# Nanobody mutations against a Nocardia MoaF-related domain-containing protein

The target was a MoaF-related domain-containing protein from Nocardia.

Target sequence: MTDAALPRPAAGWSARLYSTEERGSSMALRVFGSRFLAYMDDYVAALGYESEFRLTITVLEGADAGRRETVEIAMVELRPGLFFNTWRERCGTVVMQIADFPNGVVRAVFVPAGGEAVIRSGTLRLLGTDRDD

Starting nanobody, numbered sequentially along the chain: QVQLQESGGGLVQPGGSLRLSCAASGLISSKDMSSWYRQAPGKERELVATTIPEIGRTQYADSVKGRFTISRDNAKNTVSLQMNSLKPEDTAVYYCNLIRFRGTRDDNYWGQGTQVTVSS

A model of the two together, with the target as the first chain:
Amino acid sequence: MTDAALPRPAAGWSARLYSTEERGSSMALRVFGSRFLAYMDDYVAALGYESEFRLTITVLEGADAGRRETVEIAMVELRPGLFFNTWRERCGTVVMQIADFPNGVVRAVFVPAGGEAVIRSGTLRLLGTDRDD
Amino acid sequence: QVQLQESGGGLVQPGGSLRLSCAASGLISSKDMSSWYRQAPGKERELVATTIPEIGRTQYADSVKGRFTISRDNAKNTVSLQMNSLKPEDTAVYYCNLIRFRGTRDDNYWGQGTQVTVSS
Repeated sequence: MTDAALPRPAAGWSARLYSTEERGSSMALRVFGSRFLAYMDDYVAALGYESEFRLTITVLEGADAGRRETVEIAMVELRPGLFFNTWRERCGTVVMQIADFPNGVVRAVFVPAGGEAVIRSGTLRLLGTDRDD
Repeated sequence: QVQLQESGGGLVQPGGSLRLSCAASGLISSKDMSSWYRQAPGKERELVATTIPEIGRTQYADSVKGRFTISRDNAKNTVSLQMNSLKPEDTAVYYCNLIRFRGTRDDNYWGQGTQVTVSS
């Protein structure tokens, strides 16, 4: 049988598998309960990963600066710290994101309603965690 | 809880300057996002300027770029907006906004607003 080697996590499952507090490794990297700054080609946003189903976006720089919204996100951990994420924004744009949190890199495809897909690349920098606040 | 109070609004002639100040009732972190918004009668509230000192980034609306400067004084817990070369189109109620990032949750604070009128 040639099924994929990585299991897909159930709701809430990847938060437990990824938390460094439960693994005894570095406490510097937690995705769930953390907010990251995404420095993208043409904008900067703060991305708060509240849970594996909930993301809050605050745009800090760019055409949509000041926009703040909470979306339902679907997150799949492909390898430790490497995620494939997708969500829909209020304007209808669908975002598909590959985020490598340990290495601080991100690439995303933005598909606007009725428009062409745009690929953006950038970096991720930890802004804060729920436990530090 | 943070309470925000704007001051410095008033009547000014075109070409003049005003400095708005926003006093916060508690300590402001370098990670807090500070913004000024404005709302003219019959129009939607619009972003004027925003800054988050932790990342060293500041954004201005195109209509005010080069004329307005947002700044923060963390020792005095204040956020300021220096407005130069004022135009009648800048007439609005100006609001101070602070978003405090508490991990993945945030607190969103607004002031009561201060009126700026640019008129001959």

All structures and outcomes here are model predictions, so experiments might show different effects on binding.

## I99Q+G103K+T104S+R105Q

The first mutant, I99Q+G103K+T104S+R105Q, was far inferior to the starting design by the score and had no reliable pose. In CDR3, T104 had nestled against target G33, S34, G48, Y49, E50 and D130, while the G103 backbone hydrogen-bonded to target R35 and D133. Losing threonine's methyl or crowding the glycine could have unseated the loop. Binder I99 and R105 had made only glancing contacts.

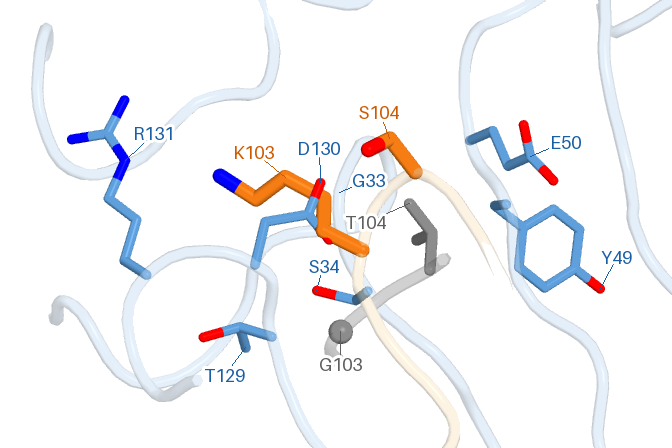
T104S and G103K, overlaid on the earlier pose near target G33, S34, E50 and D130, with old side chains gray, new ones orange and target residues blue. Only one of the repeated predictions is pictured each time, with dashes for its possible hydrogen bonds; the description keeps to bonds found in a majority of the models.

## R57E+F101Q+G103Q+T104L

R57E+F101Q+G103Q+T104L also scored as far inferior, with no dependable pose. Besides altering both residues at the CDR3 tip, it put a like charge opposite target E61, the salt-bridge partner of R57 in CDR2. It also removed the F101 ring from target R35, A46, T58 and L127. Any of these could have been costly.

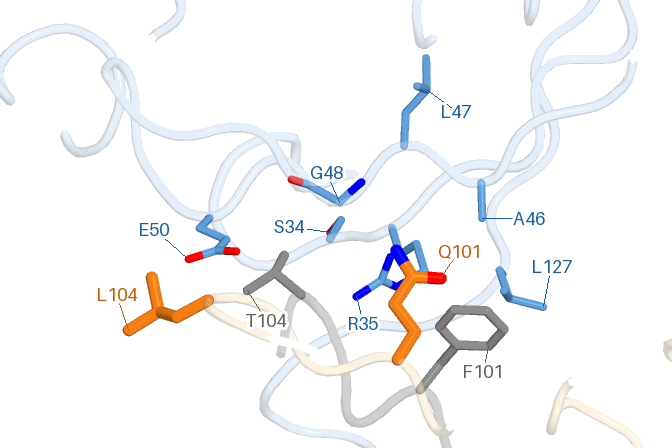
T104L and F101Q, overlaid on the earlier pose near target S34, R35, A46, E50 and L127.

## D106Q in the starting design

On its own, D106Q was far inferior by the score. This CDR3 aspartate had formed salt bridges with target R35 and R68, and the glutamine mutant could not be placed confidently. The loop probably needed a negative charge near those arginines.

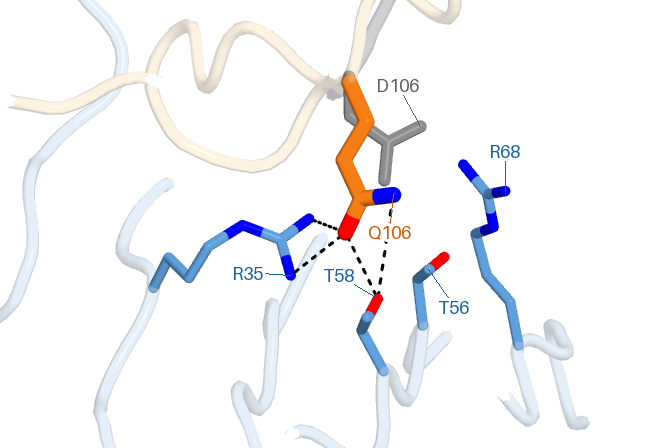
D106Q with target R35, T56, T58 and R68.

## R100E+N108S

The score put R100E+N108S far below the starting design, and the pose became uncertain. The contacts did not explain this: in CDR3, R100 had no persistent partner and N108 only brushed target R68.

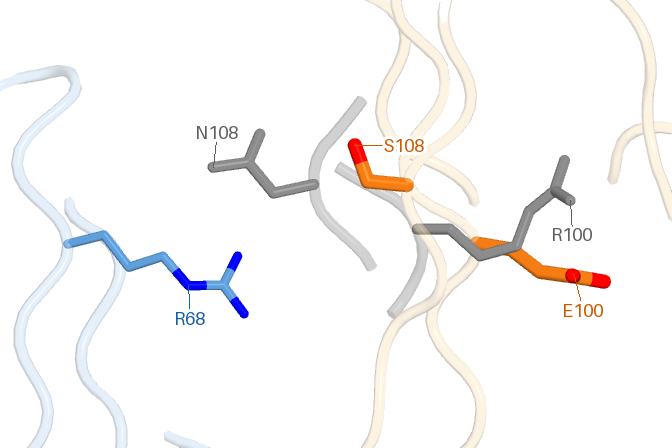
N108S and R100E with target R68.

## F101L+N108D

F101L+N108D was far superior by the score and became the working design. Binder D108 formed a salt bridge with target R68, which the asparagine had hardly reached. The leucine kept contact with target R35, T58 and L127, exchanging A46 for L60. The new charge pair was the likelier benefit, although neither mutation was tested alone.

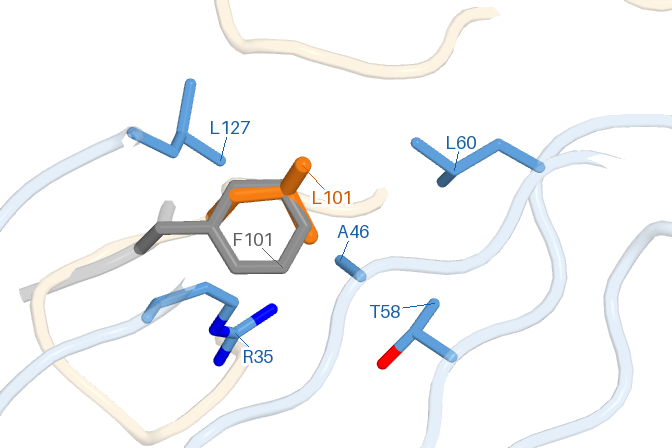
F101L with target R35, A46, T58, L60 and L127.

## G103D+R105F

With G103D+R105F, the mutant was far inferior to the working design by the score and lacked a credible pose. Both original residues had hydrogen-bonded to target R35 through their backbones. Such bonds depend on loop shape, which replacing a flexible glycine or adding a ring may have distorted.

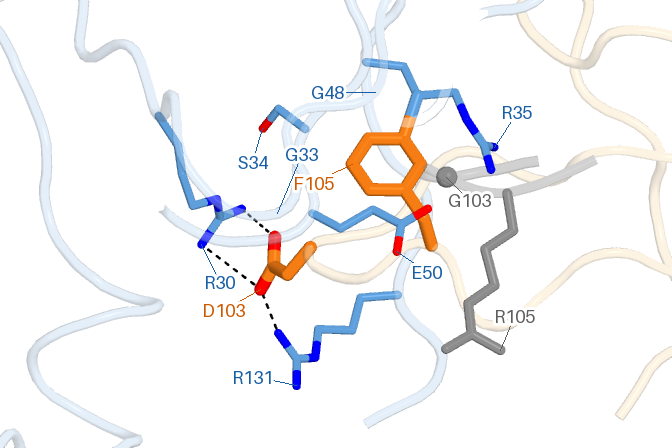
R105F and G103D with target G33, S34, R35 and E50.

## S30D+M33A+I52F+L101F

S30D+M33A+I52F+L101F came out inferior by the score. The new rings added contacts, F52 in CDR2 with target L127 and F101 with target A46. In CDR1, however, M33 had rested on target L60 and A65, and alanine scarcely reached L60. That lost packing may have outweighed the gains. Binder position 30 had no lasting contact either way.

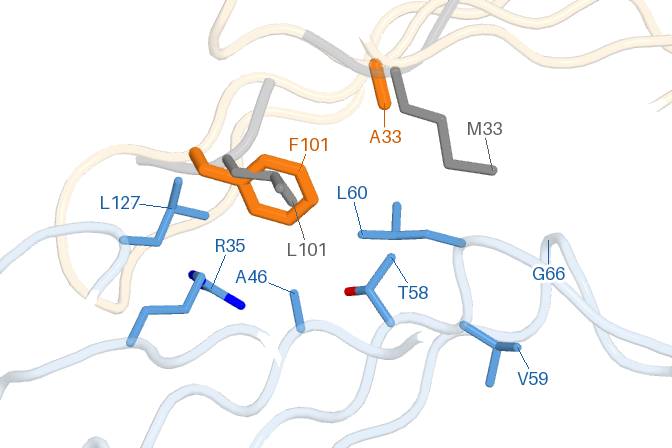
L101F and M33A with target R35, A46, T58, L60 and L127.

## D106Q in the F101L+N108D design

In this background, D106Q was superior by the score and was carried forward. Glutamine gave up the salt bridge to target R35, kept a hydrogen bond to target T58 and added packing on target T56. The same mutation had been very costly earlier. Probably binder D108, now paired with target R68, had made a second acid dispensable.

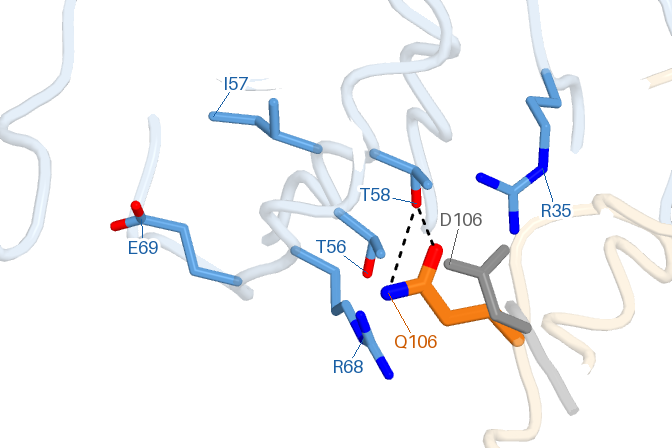
D106Q with target R35, T56, T58 and R68.

## K31L+R102K+R105S+D108K

K31L+R102K+R105S+D108K proved far inferior by the score, leaving no convincing pose. Lysine at 108 would face target R68 with a like charge. Leucine at 31, in CDR1, could make neither lysine's hydrogen bond to the target L127 backbone nor its salt bridge to target D133. Both were plausible causes, though the other two mutations also altered contacting residues.

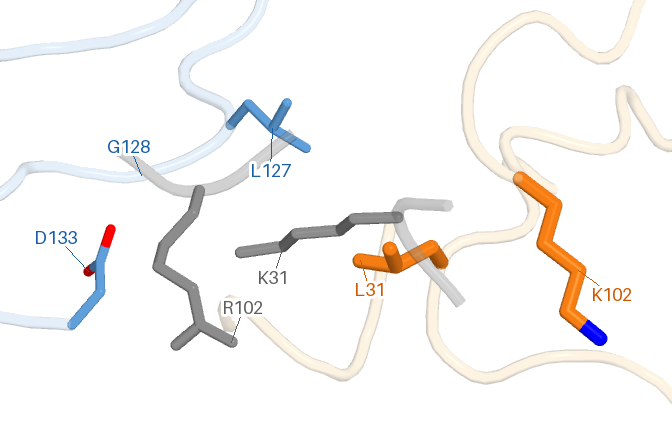
K31L and R102K with target L127, G128 and D133.

## M33F+L101F

For M33F+L101F, the score marked the mutant as far inferior. Binder F33 still lay on target L60, and F101 added target A46 and L127. Elsewhere, binder K31 lost its salt bridge to target D133, and binder E54 lost a backbone hydrogen bond to target R125 and packing on L127. The rings may have shifted neighboring loops, but the contacts hardly accounted for so large a drop.

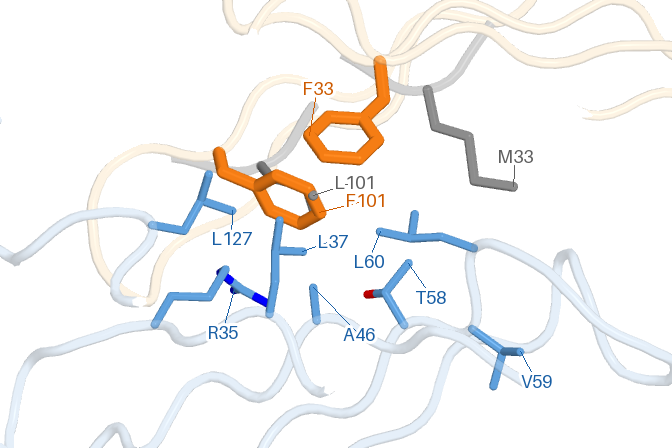
L101F and M33F with target R35, A46, T58, L60 and L127.

## M33F+S34A

The CDR1 pair M33F+S34A was far inferior by the score and could not be positioned reliably. Binder M33 had packed against target L60, whereas binder S34 had no regular contact. The rigid ring may have fitted poorly among these neighbors, or the serine may have supported the nanobody's own structure.

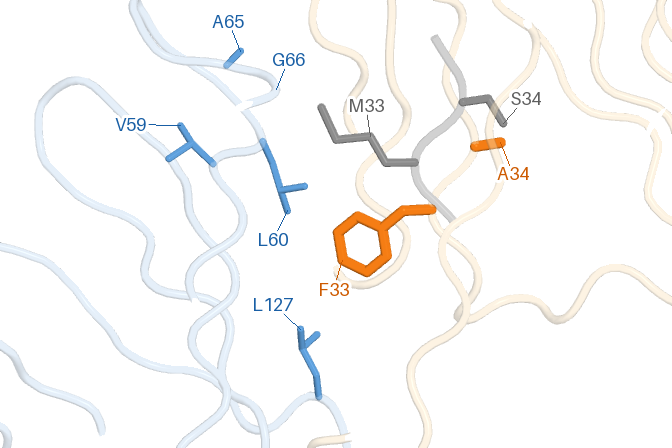
M33F and S34A with target V59, L60, A65 and L127.

## K31R+L101S+G103I+D108N

K31R+L101S+G103I+D108N gave a mutant far inferior by the score, again without a trustworthy pose. It kept the charge at 31 but removed the acid facing target R68, shrank the hydrophobic residue on target R35 and T58, and put a branched side chain at the loop tip. No single cause could be separated.

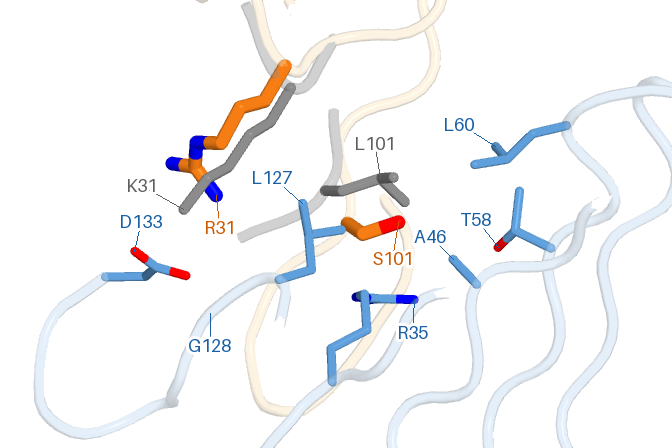
K31R and L101S, overlaid on the earlier pose near target R35, T58, L127 and D133.

## M33F+I52F+I99L+L101F

M33F+I52F+I99L+L101F was superior by the score and became the working design. All three rings met target L60, F52 and F101 also reached target L127, and L99 kept isoleucine's contacts with target T58 and R68. Binder Q106 gained a hydrogen bond to target R35.

Since M33F+L101F alone had fared very poorly, I52F, I99L or both made the difference. I52F may have completed a hydrophobic cluster around target L60.

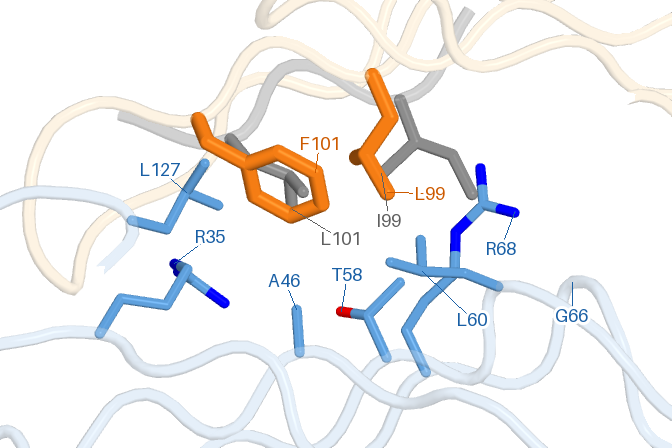
L101F and I99L with target R35, A46, T58, L60, R68 and L127.

## F52I+Q106D

The double reversion F52I+Q106D was far inferior by the score. Isoleucine kept target L60 but lost L127, and binder K31 also let go of that residue. Aspartate traded glutamine's hydrogen bonds to target R35 and T58 for a salt bridge to target R68, while framework Y37 lost its hydrogen bond to that arginine. The extra charge pair apparently could not offset these losses.

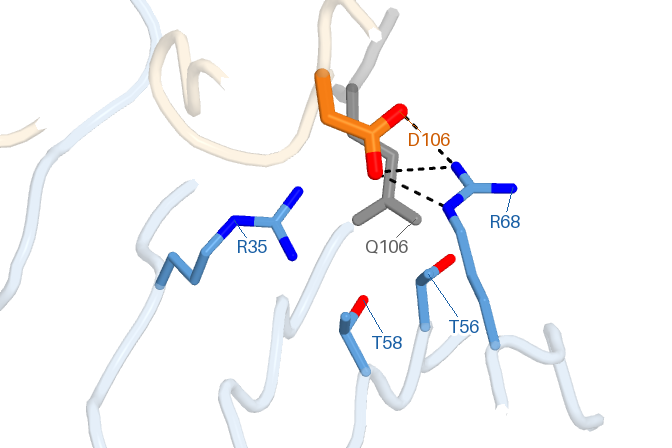
Q106D with target R35, T56, T58 and R68.

## R102Q+T104G

By the score, R102Q+T104G was far inferior. Glycine retained a backbone hydrogen bond to target R35 but lost all of threonine's packing and its hydrogen bonds to target D130. Binder R102 had only grazed target D130 and D133, and glutamine made no lasting contact, so the missing threonine was the likelier cause.

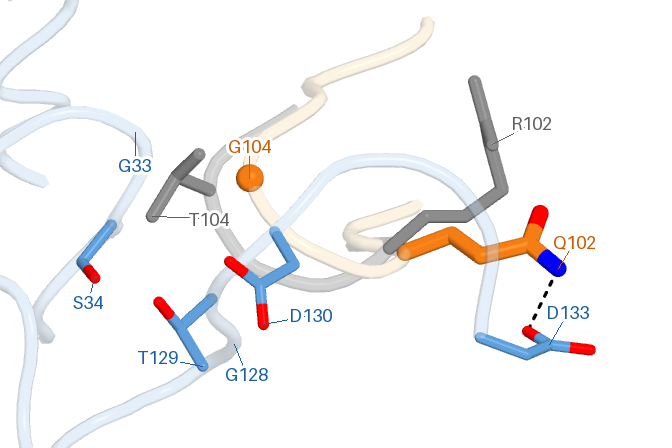
T104G and R102Q, with the old binder overlaid on the new pose, near target G33, S34, D130 and D133.

## L99R

The single mutation L99R was far inferior by the score and left the pose unresolved. Leucine had packed against target T58 and R68. A longer, positive side chain probably crowded that spot and repelled the target arginine.

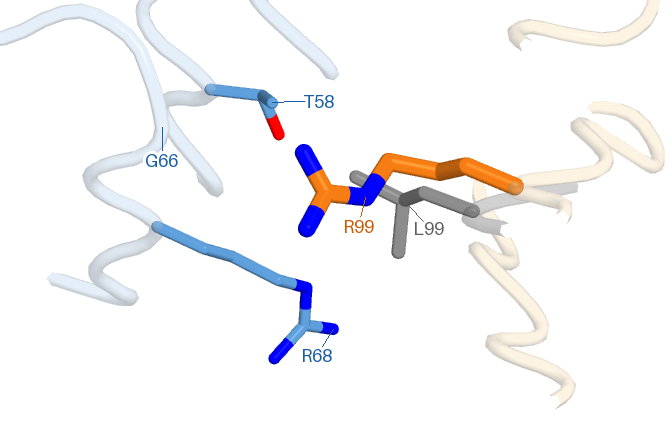
L99R with target T58, G66 and R68.

## F101Y+D108S

F101Y+D108S scored far inferior to the working design, with no secure pose. Tyrosine added a hydroxyl to a ring lying among target R35, A46, T58, L60 and L127, while serine removed the salt bridge to target R68. Either a buried polar group or the lost charge could have been responsible.

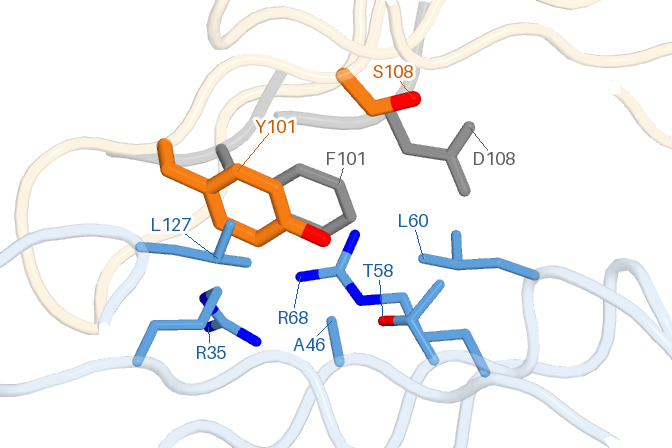
F101Y and D108S with target R35, A46, T58, L60, R68 and L127.

## The final design

The best design carried M33F+I52F+I99L+D106Q+N108D, with position 101 back to phenylalanine. It was far superior to the start by the score, and its interface was predicted with confidence.

Final sequence: QVQLQESGGGLVQPGGSLRLSCAASGLISSKDFSSWYRQAPGKERELVATTFPEIGRTQYADSVKGRFTISRDNAKNTVSLQMNSLKPEDTAVYYCNLLRFRGTRQDDYWGQGTQVTVSS

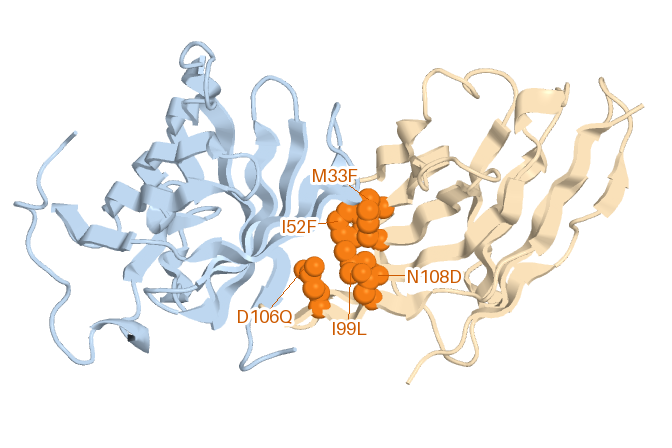
The final complex, with the target pale blue, the binder pale orange and side chains that differ from the start as orange spheres.

## What the predictions favor

The predictions favored hydrophobic cover over the target strands bearing T58, L60 and L127. Binder F33, F52 and F101 supplied it as a set alongside L99, whereas installing only F33 and F101 was strongly disfavored. Position 99 suited an aliphatic residue, and arginine there was best avoided.

Target R68 was best met by a binder acid, D108. With that in place, neutral Q106 was preferred, hydrogen-bonding to target R35 and T58. In the starting design, which lacked D108, the aspartate at 106 needed to stay.

At the CDR3 tip, the models favored keeping G103 and T104 against target R35, D130 and their neighbors. Every mutant altering either was far inferior, though each carried other mutations too. Around the edge, the best design kept binder K31 on the target L127 backbone, and binder E54 and R57 paired with target R125 and E61. The predictions argued against bulk at 103, polar replacements at 101 and positive charge facing target R68.